# An antibody Fv against a Bacillota N-acetyltransferase

The surface we are looking at belongs to an N-acetyltransferase from Bacillota. The binder covered a helix rich in arginine and glutamate, a small patch near the amino terminus, and a loop running toward the carboxyl terminus. Every structure and binding outcome here was computed rather than measured.

Here is the target: MDTVYWIETPRLRLRCLTPEDAPALWSCRNDPLCAQYQHWADTSPEAIRQWIEQFRSCRFLSQEPEQHYAICQKEGQMVGDLSWFYNPSDRCITLGYTIARPYQRKGYAFEILSALIRRAREEFPMLDLVALVEPENIPSIRLLEKLGFQQECWAEKIHSFIYSIPAENQNGADAL

And here is the starting Fv: VH: QVQLQESGPGLVKPSQTLSLTCSFSGFSEPVSSKNAGWIRQPSGKGLEWLAYILRANITKYNPSLKSRLTISKDTSKNQVSLKITSVTAADTAVYFCARSRYYIFAYWGQGTLVTVSS VL: DIQMTQSTSSLSASVGDRVTITCRASQRIDIFLAWYQQKPGKAVKLLIYYAAVLQSGVPSRFSGSGSGTDYTLTISSLQQEDFATYFCQQDDKYPFTFGQGTKLEIK

Co-folded model of the target and the binder:
Amino acid sequence: MDTVYWIETPRLRLRCLTPEDAPALWSCRNDPLCAQYQHWADTSPEAIRQWIEQFRSCRFLSQEPEQHYAICQKEGQMVGDLSWFYNPSDRCITLGYTIARPYQRKGYAFEILSALIRRAREEFPMLDLVALVEPENIPSIRLLEKLGFQQECWAEKIHSFIYSIPAENQNGADAL
Amino acid sequence: QVQLQESGPGLVKPSQTLSLTCSFSGFSEPVSSKNAGWIRQPSGKGLEWLAYILRANITKYNPSLKSRLTISKDTSKNQVSLKITSVTAADTAVYFCARSRYYIFAYWGQGTLVTVSS
Amino acid sequence: DIQMTQSTSSLSASVGDRVTITCRASQRIDIFLAWYQQKPGKAVKLLIYYAAVLQSGVPSRFSGSGSGTDYTLTISSLQQEDFATYFCQQDDKYPFTFGQGTKLEIK
């Protein structure tokens, strides 16, 4: 097995994108129910192959500006993707995700994001974790709240709430 | 070969300060870049987590002992240390250091027995 | 604090047996459960993390299952080297806590 899995959970693995993911990624990005709160400009097969090629040499827990990963089942089938944006000036990591429609409502997003958040908090305890969500995207808001994100503010220019998990305190038990 | 080795005094008198060190070898990354912790086990009893030190020297302590515990790293020696003040017989235990990944203790030392006795 | 309960403190079995060890959390911990093996005089060994993910280098006869509050460790065909004490640990909520252990003894 030559594939590197950054995260393994009971049902899922997180890895770099591969060219073999292009059909699944194309299907997701051209499904109106997956795309309704996303702003993808070019979802042609060629654009998707080029996007995969741009990000396939990925790094995990990275301080590079932008990384993207495939979320897959243990058998290898891609079920979604995950985005990681390092923002040093804001001292945060911004997370994005999409689960393809056939795999929704199975707890997959919660399972893989719960594990990722643990890894991120361990590696970067000094950084906030951030997610952006449109107010109409009720399922994502509920997921973020279940993951421990709190609503911070409204960003009018991007029509989104900003949700965060703040950086770790010095000693979780010490102050109280 | 990844190894953790605890070092401690063996015997400590009541009311004194117990000092323990853990040396790390065979890891690809230094202790300064990874999380580490201490766990203890009194004779015939279960495991009790004591302390955890994260990157950026953020520390976490078991609330039941927090006022008596100090965990620290010495990056120049690739070591993690634990101090427990005002020890009593209840602090007699085998003390383990461990290197944590993702809040899971993936690599443990063999443990060192500390006896608190007059 | 989340209490971890291993209802069986000692279990007798023979080489070749299928063995199941249970662990219960006092509240939901989802996937955030680990299993450890302890032998006298030896370093504690991580077997399973995230309830069901096998740690690298651990034999495939070990498996974990469960979610929510009820978890099991299974050894599919017991080997001589598997006689040890087994602990569960939750890593969902601070402070992290361990079960009291289940000692697996030769019959």
């Amino acid at each position: 097995m030559d594939t590197v899995y950054w995260i393994e959970t009971p049902r899922l693995r997180l890895r770099c994108l591969t060219p073999e993911d292009a059909p699944a990624l194309w299907s997701c990005r051209n499904d109106p129910l997956c795309a309704q709160y996303q702003h993808w400009a070019d979802t042609s097969p060629e654009a998707i192959r080029q996007w995969i090629e741009q990000f396939r040499s990925c790094r995990f827990l990275s301080q590079e500006p932008e990384q993207h990963y495939a979320i897959c089942q243990k058998e290898g089938q891609m079920v979604g993707d995950l985005s990681w944006f390092y923002n040093p000036s804001d001292r945060c990591i911004t997370l994005g995700y999409t689960i393809a429609r056939p795999y929704q409502r199975k707890g997959y997003a919660f399972e893989i994001l719960s594990a990722l958040i643990r890894r991120a908090r361990e590696e970067f305890p000094m950084l906030d974790l951030v997610a952006l969500v449109e107010p109409e995207n009720i399922p994502s808001i509920r997921l973020l709240e279940k993951l421990g994100f709190q609503q911070e503010c409204w960003a009018e220019k991007i029509h989104s709430f900003i949700y965060s998990i703040p950086a770790e305190n010095q000693n979780g038990a010490d102050a109280l | 070969q990844v190894q953790l080795q605890e070092s401690g005094p063996g015997l400590v008198k009541p009311s004194q300060t117990l000092s323990l060190t853990c040396s790390f070898s065979g890891f690809s990354e230094p202790v300064s870049s990874k999380n580490a912790g201490w766990i203890r086990q009194p004779s015939g009893k279960g495991l009790e987590w004591l302390a955890y030190i994260l990157r950026a020297n953020i520390t976490k302590y078991n609330p039941s002992l927090k006022s008596r515990l100090t965990i620290s790293k010495d990056t120049s020696k690739n070591q993690v240390s634990l101090k427990i003040t005002s020890v009593t017989a209840a602090d007699t235990a085998v003390y383990f250091c461990a290197r944590s990944r993702y809040y899971i203790f993936a690599y443990w030392g063999q443990g060192t027995l500390v006896t608190v006795s007059s | 604090d989340i209490q971890m309960t291993q209802s069986t403190s000692s279990l007798s079995a023979s080489v070749g047996d299928r063995v199941t060890i249970t662990c219960r959390a006092s509240q939901r911990i989802d996937i955030f459960l680990a299993w450890y093996q302890q032998k006298p005089g030896k370093a504690v060994k991580l077997l399973i993390y995230y309830a069901a993910v096998l740690q690298s280098g651990v034999p495939s006869r070990f498996s974990g299952s469960g979610s929510g509050t009820d978890y099991t460790l299974t050894i599919s065909s017991l080997q001589q080297e598997d006689f040890a004490t087994y602990f569960c640990q939750q890593d969902d909520k601070y402070p992290f806590t361990f079960g009291q252990g289940t000692k697996l003894e030769i019959k």

Numbering runs sequentially along each chain and follows no antibody convention. Each mutant was made from the baseline, meaning the best design so far, and compared with it.

## The heavy-chain CDRs along the helix and loop

With heavy-chain S100G and Y103F, affinity was predicted to fall steeply. In CDR-H3, Ser100 had hydrogen-bonded to target Glu122, while Tyr103 lay against target Arg118 and hydrogen-bonded to Glu168. Phenylalanine keeps the ring but lacks the hydroxyl, and glycine can loosen a loop. Either might have mattered, but the mutant could not be placed reliably on the target.

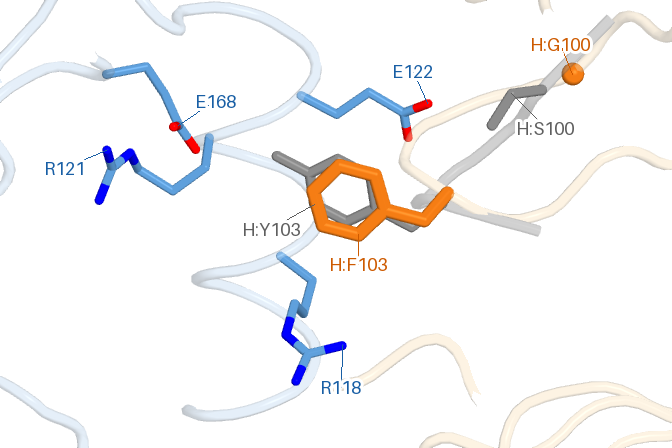
Heavy-chain S100G and Y103F are overlaid near target Arg118, Glu122 and Glu168, with old side chains gray, new ones orange and target residues blue. In every panel, a dashed line is a polar contact in that particular model; the text goes by what most predictions agree on, which may be fewer bonds.

Had heavy-chain R55W and R101G been adopted, the predicted hold on the target would have been far weaker. Arg55, in CDR-H2, had made a salt bridge to target Glu123 and a hydrogen bond to its backbone, whereas Arg101, in CDR-H3, only grazed target Glu122. No convincing complex emerged. Tryptophan cannot supply that charge pairing, although the glycine may also have unsettled CDR-H3.

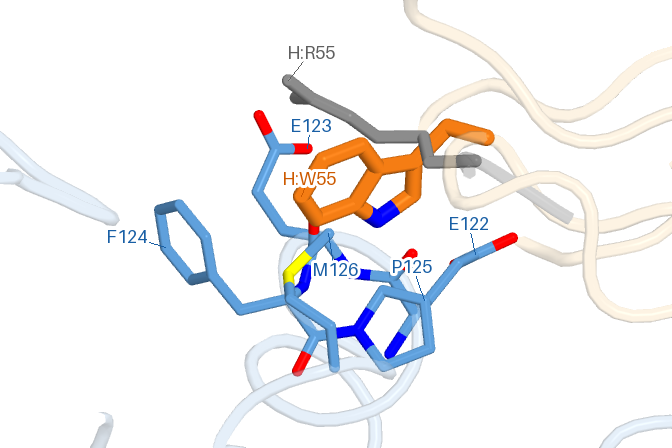
Heavy-chain R55W is overlaid near target Glu122, Glu123 and Pro125.

For heavy-chain I58Q with S100K, the verdict was greatly diminished computed affinity. Ile58, in CDR-H2, had rested against target Pro125 and Gln170, and glutamine offers a more polar surface there. Lysine might seem a natural partner for target Glu122, but it may not have fitted where serine sat. With the binding orientation unresolved, both explanations remained guesses.

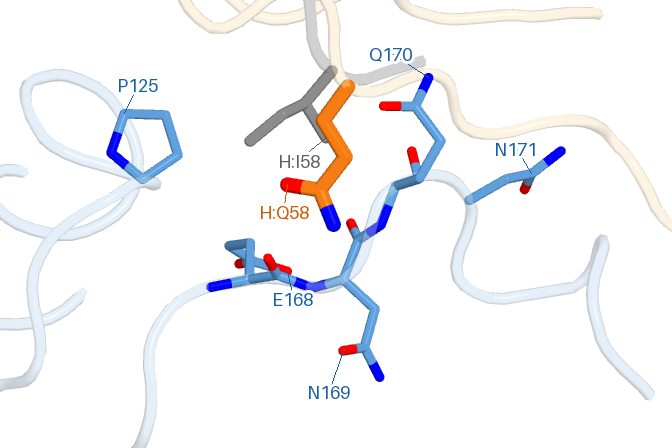
Heavy-chain I58Q is overlaid near target Pro125, Glu168 and Gln170.

In the event of heavy-chain N57I and I58A, affinity was expected to decrease sharply. Heavy-chain Asn57 had reached target Gln170 through its backbone, a bond isoleucine could in principle keep. Alanine, however, removed much of the neighbouring side chain that met target Pro125. Lost packing was a plausible cause, though there was no trustworthy structure to check.

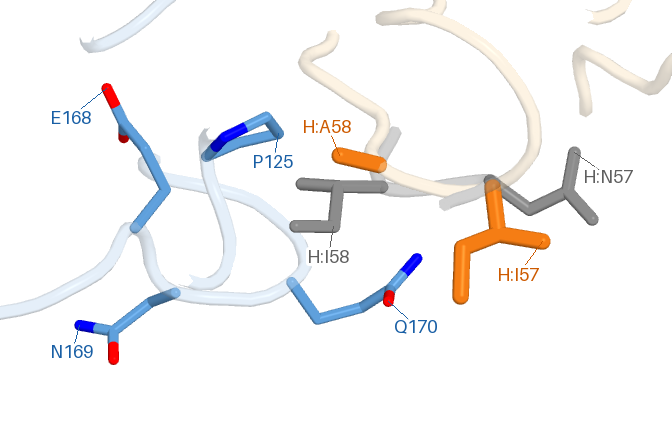
Heavy-chain N57I and I58A are overlaid near target Pro125 and Gln170.

The modelled interface after heavy-chain I58V and K60H was much less stable, and no clear binding mode appeared. Heavy-chain Lys60 had formed a salt bridge with target Glu168 and bonded to the backbone of Asn169. Histidine is shorter and mostly neutral, and valine trims a carbon from isoleucine, so both charge and packing may have suffered. The starting design remained the baseline.

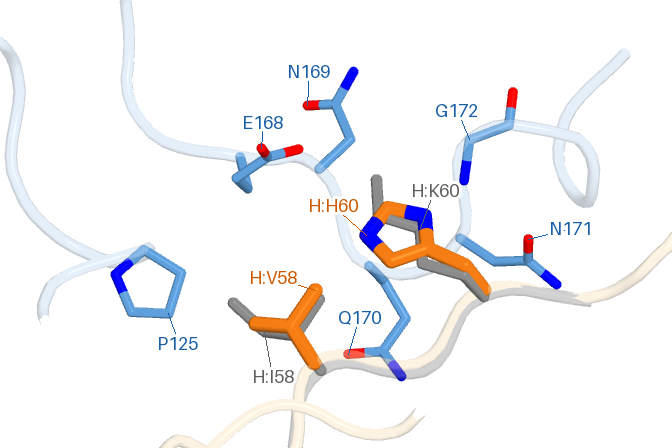
Heavy-chain I58V and K60H are overlaid near target Pro125, Glu168 and Asn169.

## Around target Glu122

When the binder carried heavy-chain R101K alone, its predicted affinity rose, and this mutant became the baseline. Lysine kept the positive charge and, like arginine, merely brushed target Glu122. Elsewhere, heavy-chain Tyr52 and the Tyr103 backbone lost their hydrogen bonds to that glutamate, and heavy-chain Leu54 left target Pro125. The contacts did not explain the gain.

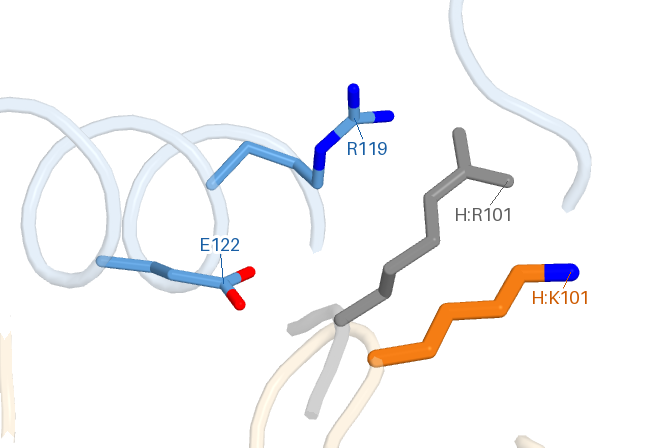
Heavy-chain R101K is shown beside target Arg119 and Glu122.

With heavy-chain N35S and light-chain Y94F in place, the target was predicted to be held more tightly, and both were carried forward. In CDR-H1, the smaller serine preserved asparagine's hydrogen bond and packing with target Glu122. In CDR-L3, tyrosine had touched target Ala173 and Leu176, while phenylalanine found no consistent partner.

Meanwhile, heavy-chain Tyr52 regained target Glu122, heavy-chain Leu54 returned to target Pro125, and the heavy-chain Asn57 backbone bonded to target Gln170. Perhaps CDR-H2 had settled more comfortably, but neither substitution could be credited alone.

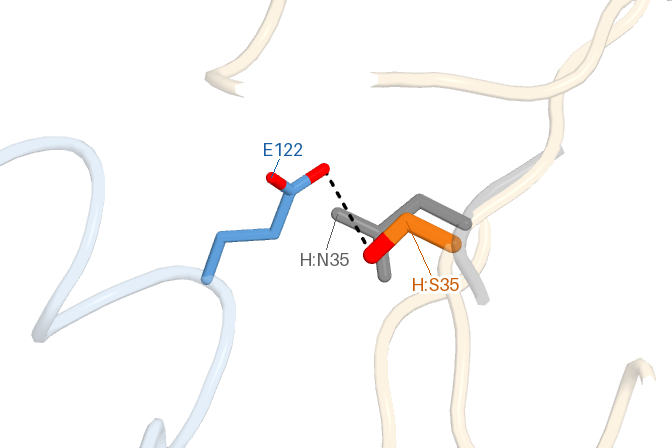
Heavy-chain N35S is shown beside target Glu122.

As for heavy-chain Y52H with I58Q, computed affinity dropped far below the baseline, with no dependable placement of the Fv. Histidine may have been too short to reproduce tyrosine's bond to target Glu122. Glutamine again displaced a hydrophobic side chain, which by now lay against target Pro125, Glu168 and Gln170.

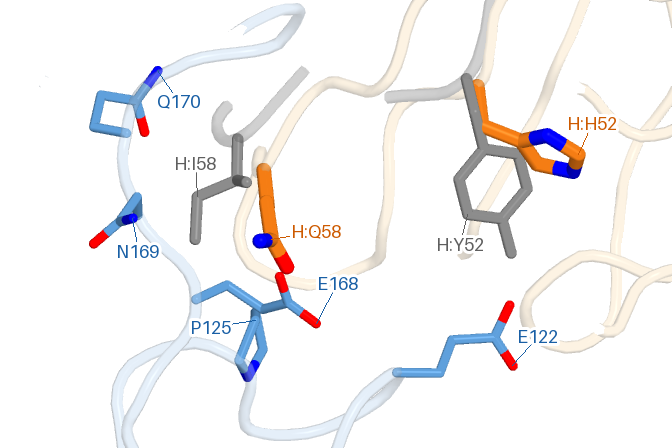
Heavy-chain Y52H and I58Q are overlaid near target Glu122, Pro125 and Gln170.

Given heavy-chain S35E and light-chain Y50F, a large decrease in affinity was expected. Heavy-chain Ser35 had bonded to target Glu122, so glutamate there would probably have brought like charges together. Tyr50, in CDR-L2, had leaned on target Ala115, and its hydroxyl was now gone. The modelled complex was too uncertain to show either effect.

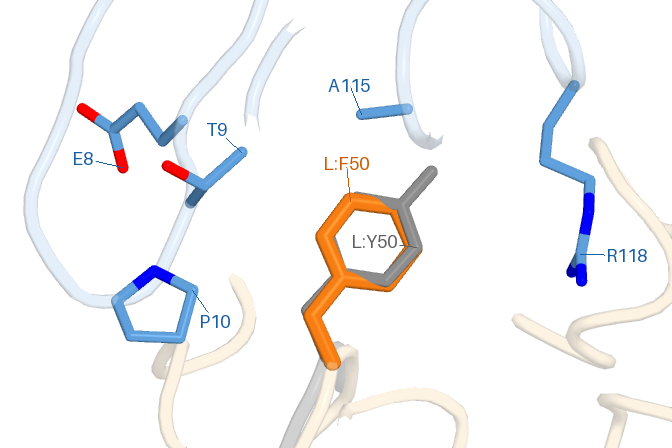
Light-chain Y50F is overlaid near target Pro10, Ala115 and Arg118.

After heavy-chain L54N and S100I, the interface was predicted to be more stable, and the pair entered the baseline. Heavy-chain Leu54 had packed against target Glu122 and Pro125; asparagine, whose amide suits a carboxylate, instead hydrogen-bonded to target Glu168. Heavy-chain Ile100 gave up serine's bond to target Glu122 and scarcely reached it.

Heavy-chain Ala56 now met target Pro125 and Met126, and heavy-chain Ile58 added target Asn169. In exchange, the heavy chain lost its Ser35 packing and the hydrogen bonds from Tyr52 and the Asn57 backbone. The new CDR-H2 contacts may have outweighed those losses.

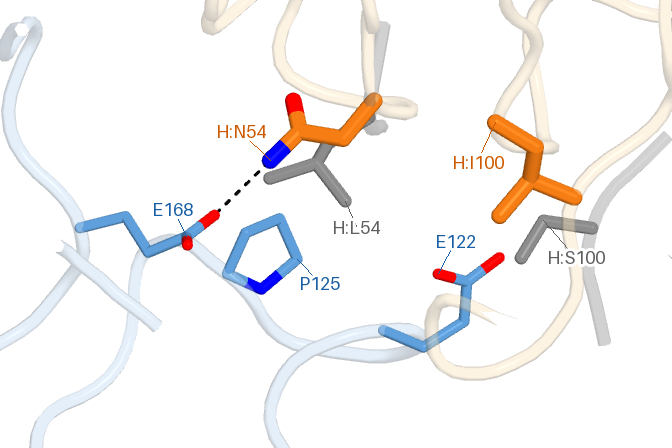
Heavy-chain L54N and S100I are shown with target Glu122, Pro125 and Glu168.

## Both chains and the charged helix

Were the binder to carry light-chain Y50F and D92G, its predicted affinity would fall a long way. Light-chain Phe50 still rested on target Ala115. In CDR-L3, glycine traded aspartate's salt bridge with target Arg118 for a backbone-to-backbone bond with target Leu176, while heavy-chain Asn54 picked up target Pro125. The missing charge pair was a likely cost, but Y50F was never tested alone and could not be cleared.

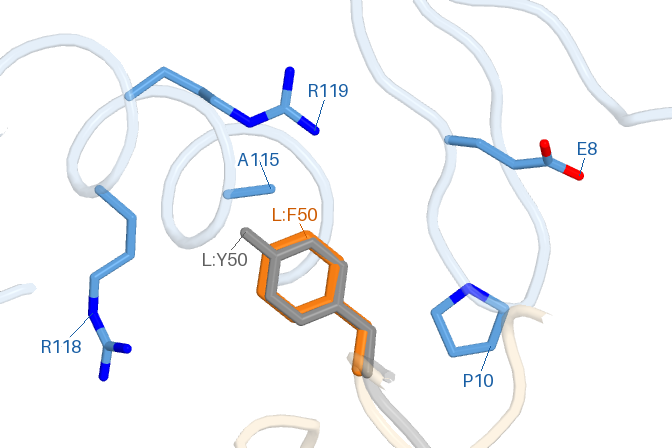
Light-chain Y50F is shown with target Pro10, Ala115 and Arg119.

Had heavy-chain K34H and light-chain F94E been adopted, the modelled grip would have been weaker. Heavy-chain position 34, in CDR-H1, hardly touched target Glu122 with either residue. Light-chain Phe94 lay against target Leu176 in this baseline, and glutamate, a poor match for leucine, made no lasting contact.

The heavy-chain Ser35 backbone gained a bond to target Glu122, but heavy-chain Tyr103 let go of target Glu168 and Leu176, and heavy-chain Arg55 lost its bond to the target Glu123 backbone. The cost may therefore have spread beyond the substituted positions.

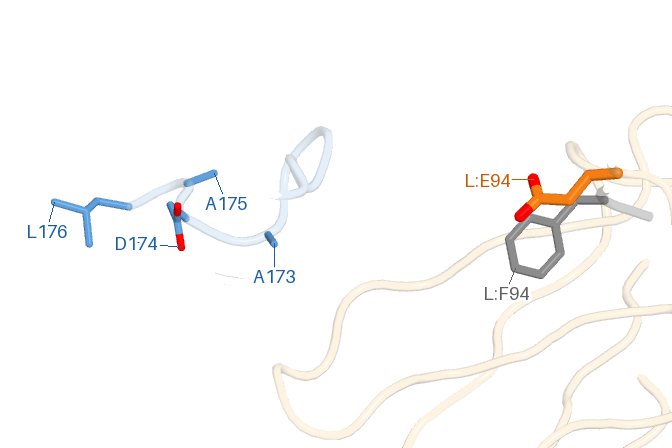
Light-chain F94E is shown with target Ala173, Asp174 and Leu176.

For heavy-chain R55Y with I58H, predicted affinity stood far below the baseline. Tyrosine could not replace arginine's salt bridge to target Glu123, and histidine put a polar ring where isoleucine had fitted against target Glu168 and Asn169. Either could have contributed, and no credible bound arrangement was found.

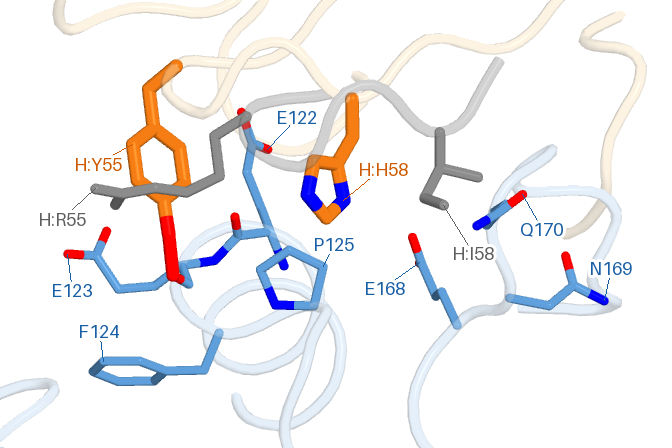
Heavy-chain R55Y and I58H are overlaid near target Glu123, Pro125 and Glu168.

In the case of heavy-chain Y102H and light-chain D30L, affinity was expected to decrease greatly. Yet histidine, in CDR-H3, kept the hydrogen bond and packing with target Arg119, exchanging packing on target Glu122 for a bond from its own backbone. Leucine, in CDR-L1, met target Phe110 as aspartate had. Heavy-chain Ile58 gained target Gln170, while heavy-chain Arg55 lost its bond to the target Glu123 backbone. These modest shifts did not account for so large a drop.

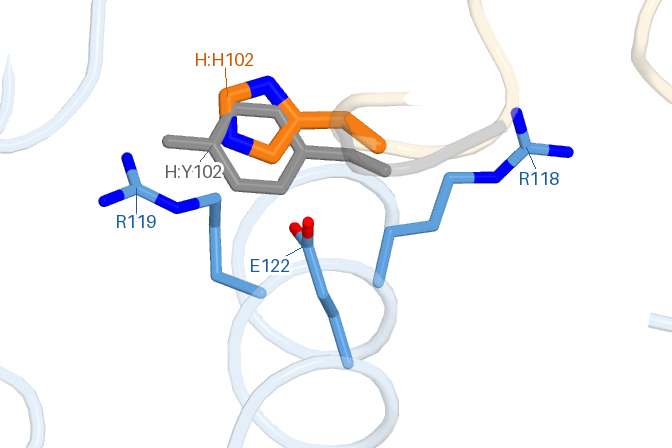
Heavy-chain Y102H is shown with target Arg118, Arg119 and Glu122.

## The whole interface

The best design combined heavy-chain N35S, L54N, S100I and R101K with light-chain Y94F. Its predicted binding was far better than that of the starting design, and its interface was modelled with confidence.

Here is its sequence: VH: QVQLQESGPGLVKPSQTLSLTCSFSGFSEPVSSKSAGWIRQPSGKGLEWLAYINRANITKYNPSLKSRLTISKDTSKNQVSLKITSVTAADTAVYFCARIKYYIFAYWGQGTLVTVSS VL: DIQMTQSTSSLSASVGDRVTITCRASQRIDIFLAWYQQKPGKAVKLLIYYAAVLQSGVPSRFSGSGSGTDYTLTISSLQQEDFATYFCQQDDKFPFTFGQGTKLEIK

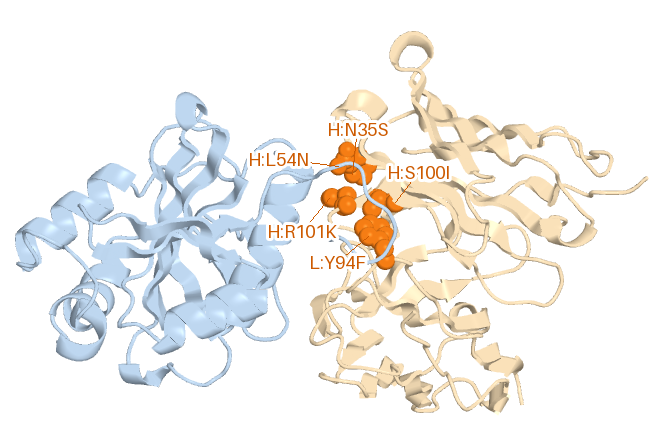
The final complex shows the target in pale blue and the binder in pale orange, with side chains that differ from the start as orange spheres.

So what did this target want? On the heavy chain, the predictions favored designs that paired Arg55 with target Glu123, a small donor such as Ser35 with target Glu122, and polar Asn54 and Tyr103 with target Glu168. Packing came from heavy-chain Ala56 and Ile58, and from heavy-chain Tyr102 against target Arg119. Heavy-chain position 100 could be hydrophobic, at least alongside Asn54, and lysine over arginine at 101 was the only preference tested in isolation.

On the light chain, the favored design kept acidic Asp91 and Asp92 beside target Arg118. Its aromatic Phe32, Tyr50 and Phe94 lay against target Ser114, Ala115 and Leu176, respectively.

The warnings all came from paired substitutions, so they remained tentative. The predictions disfavored mutants that replaced heavy-chain Arg55 or Ile58, altered the CDR-H3 tyrosines, removed light-chain Tyr50 or Asp92, or put glutamate at heavy-chain 35 or light-chain 94. They favored keeping the charge pairs at target Arg118 and Glu123, with close packing around them.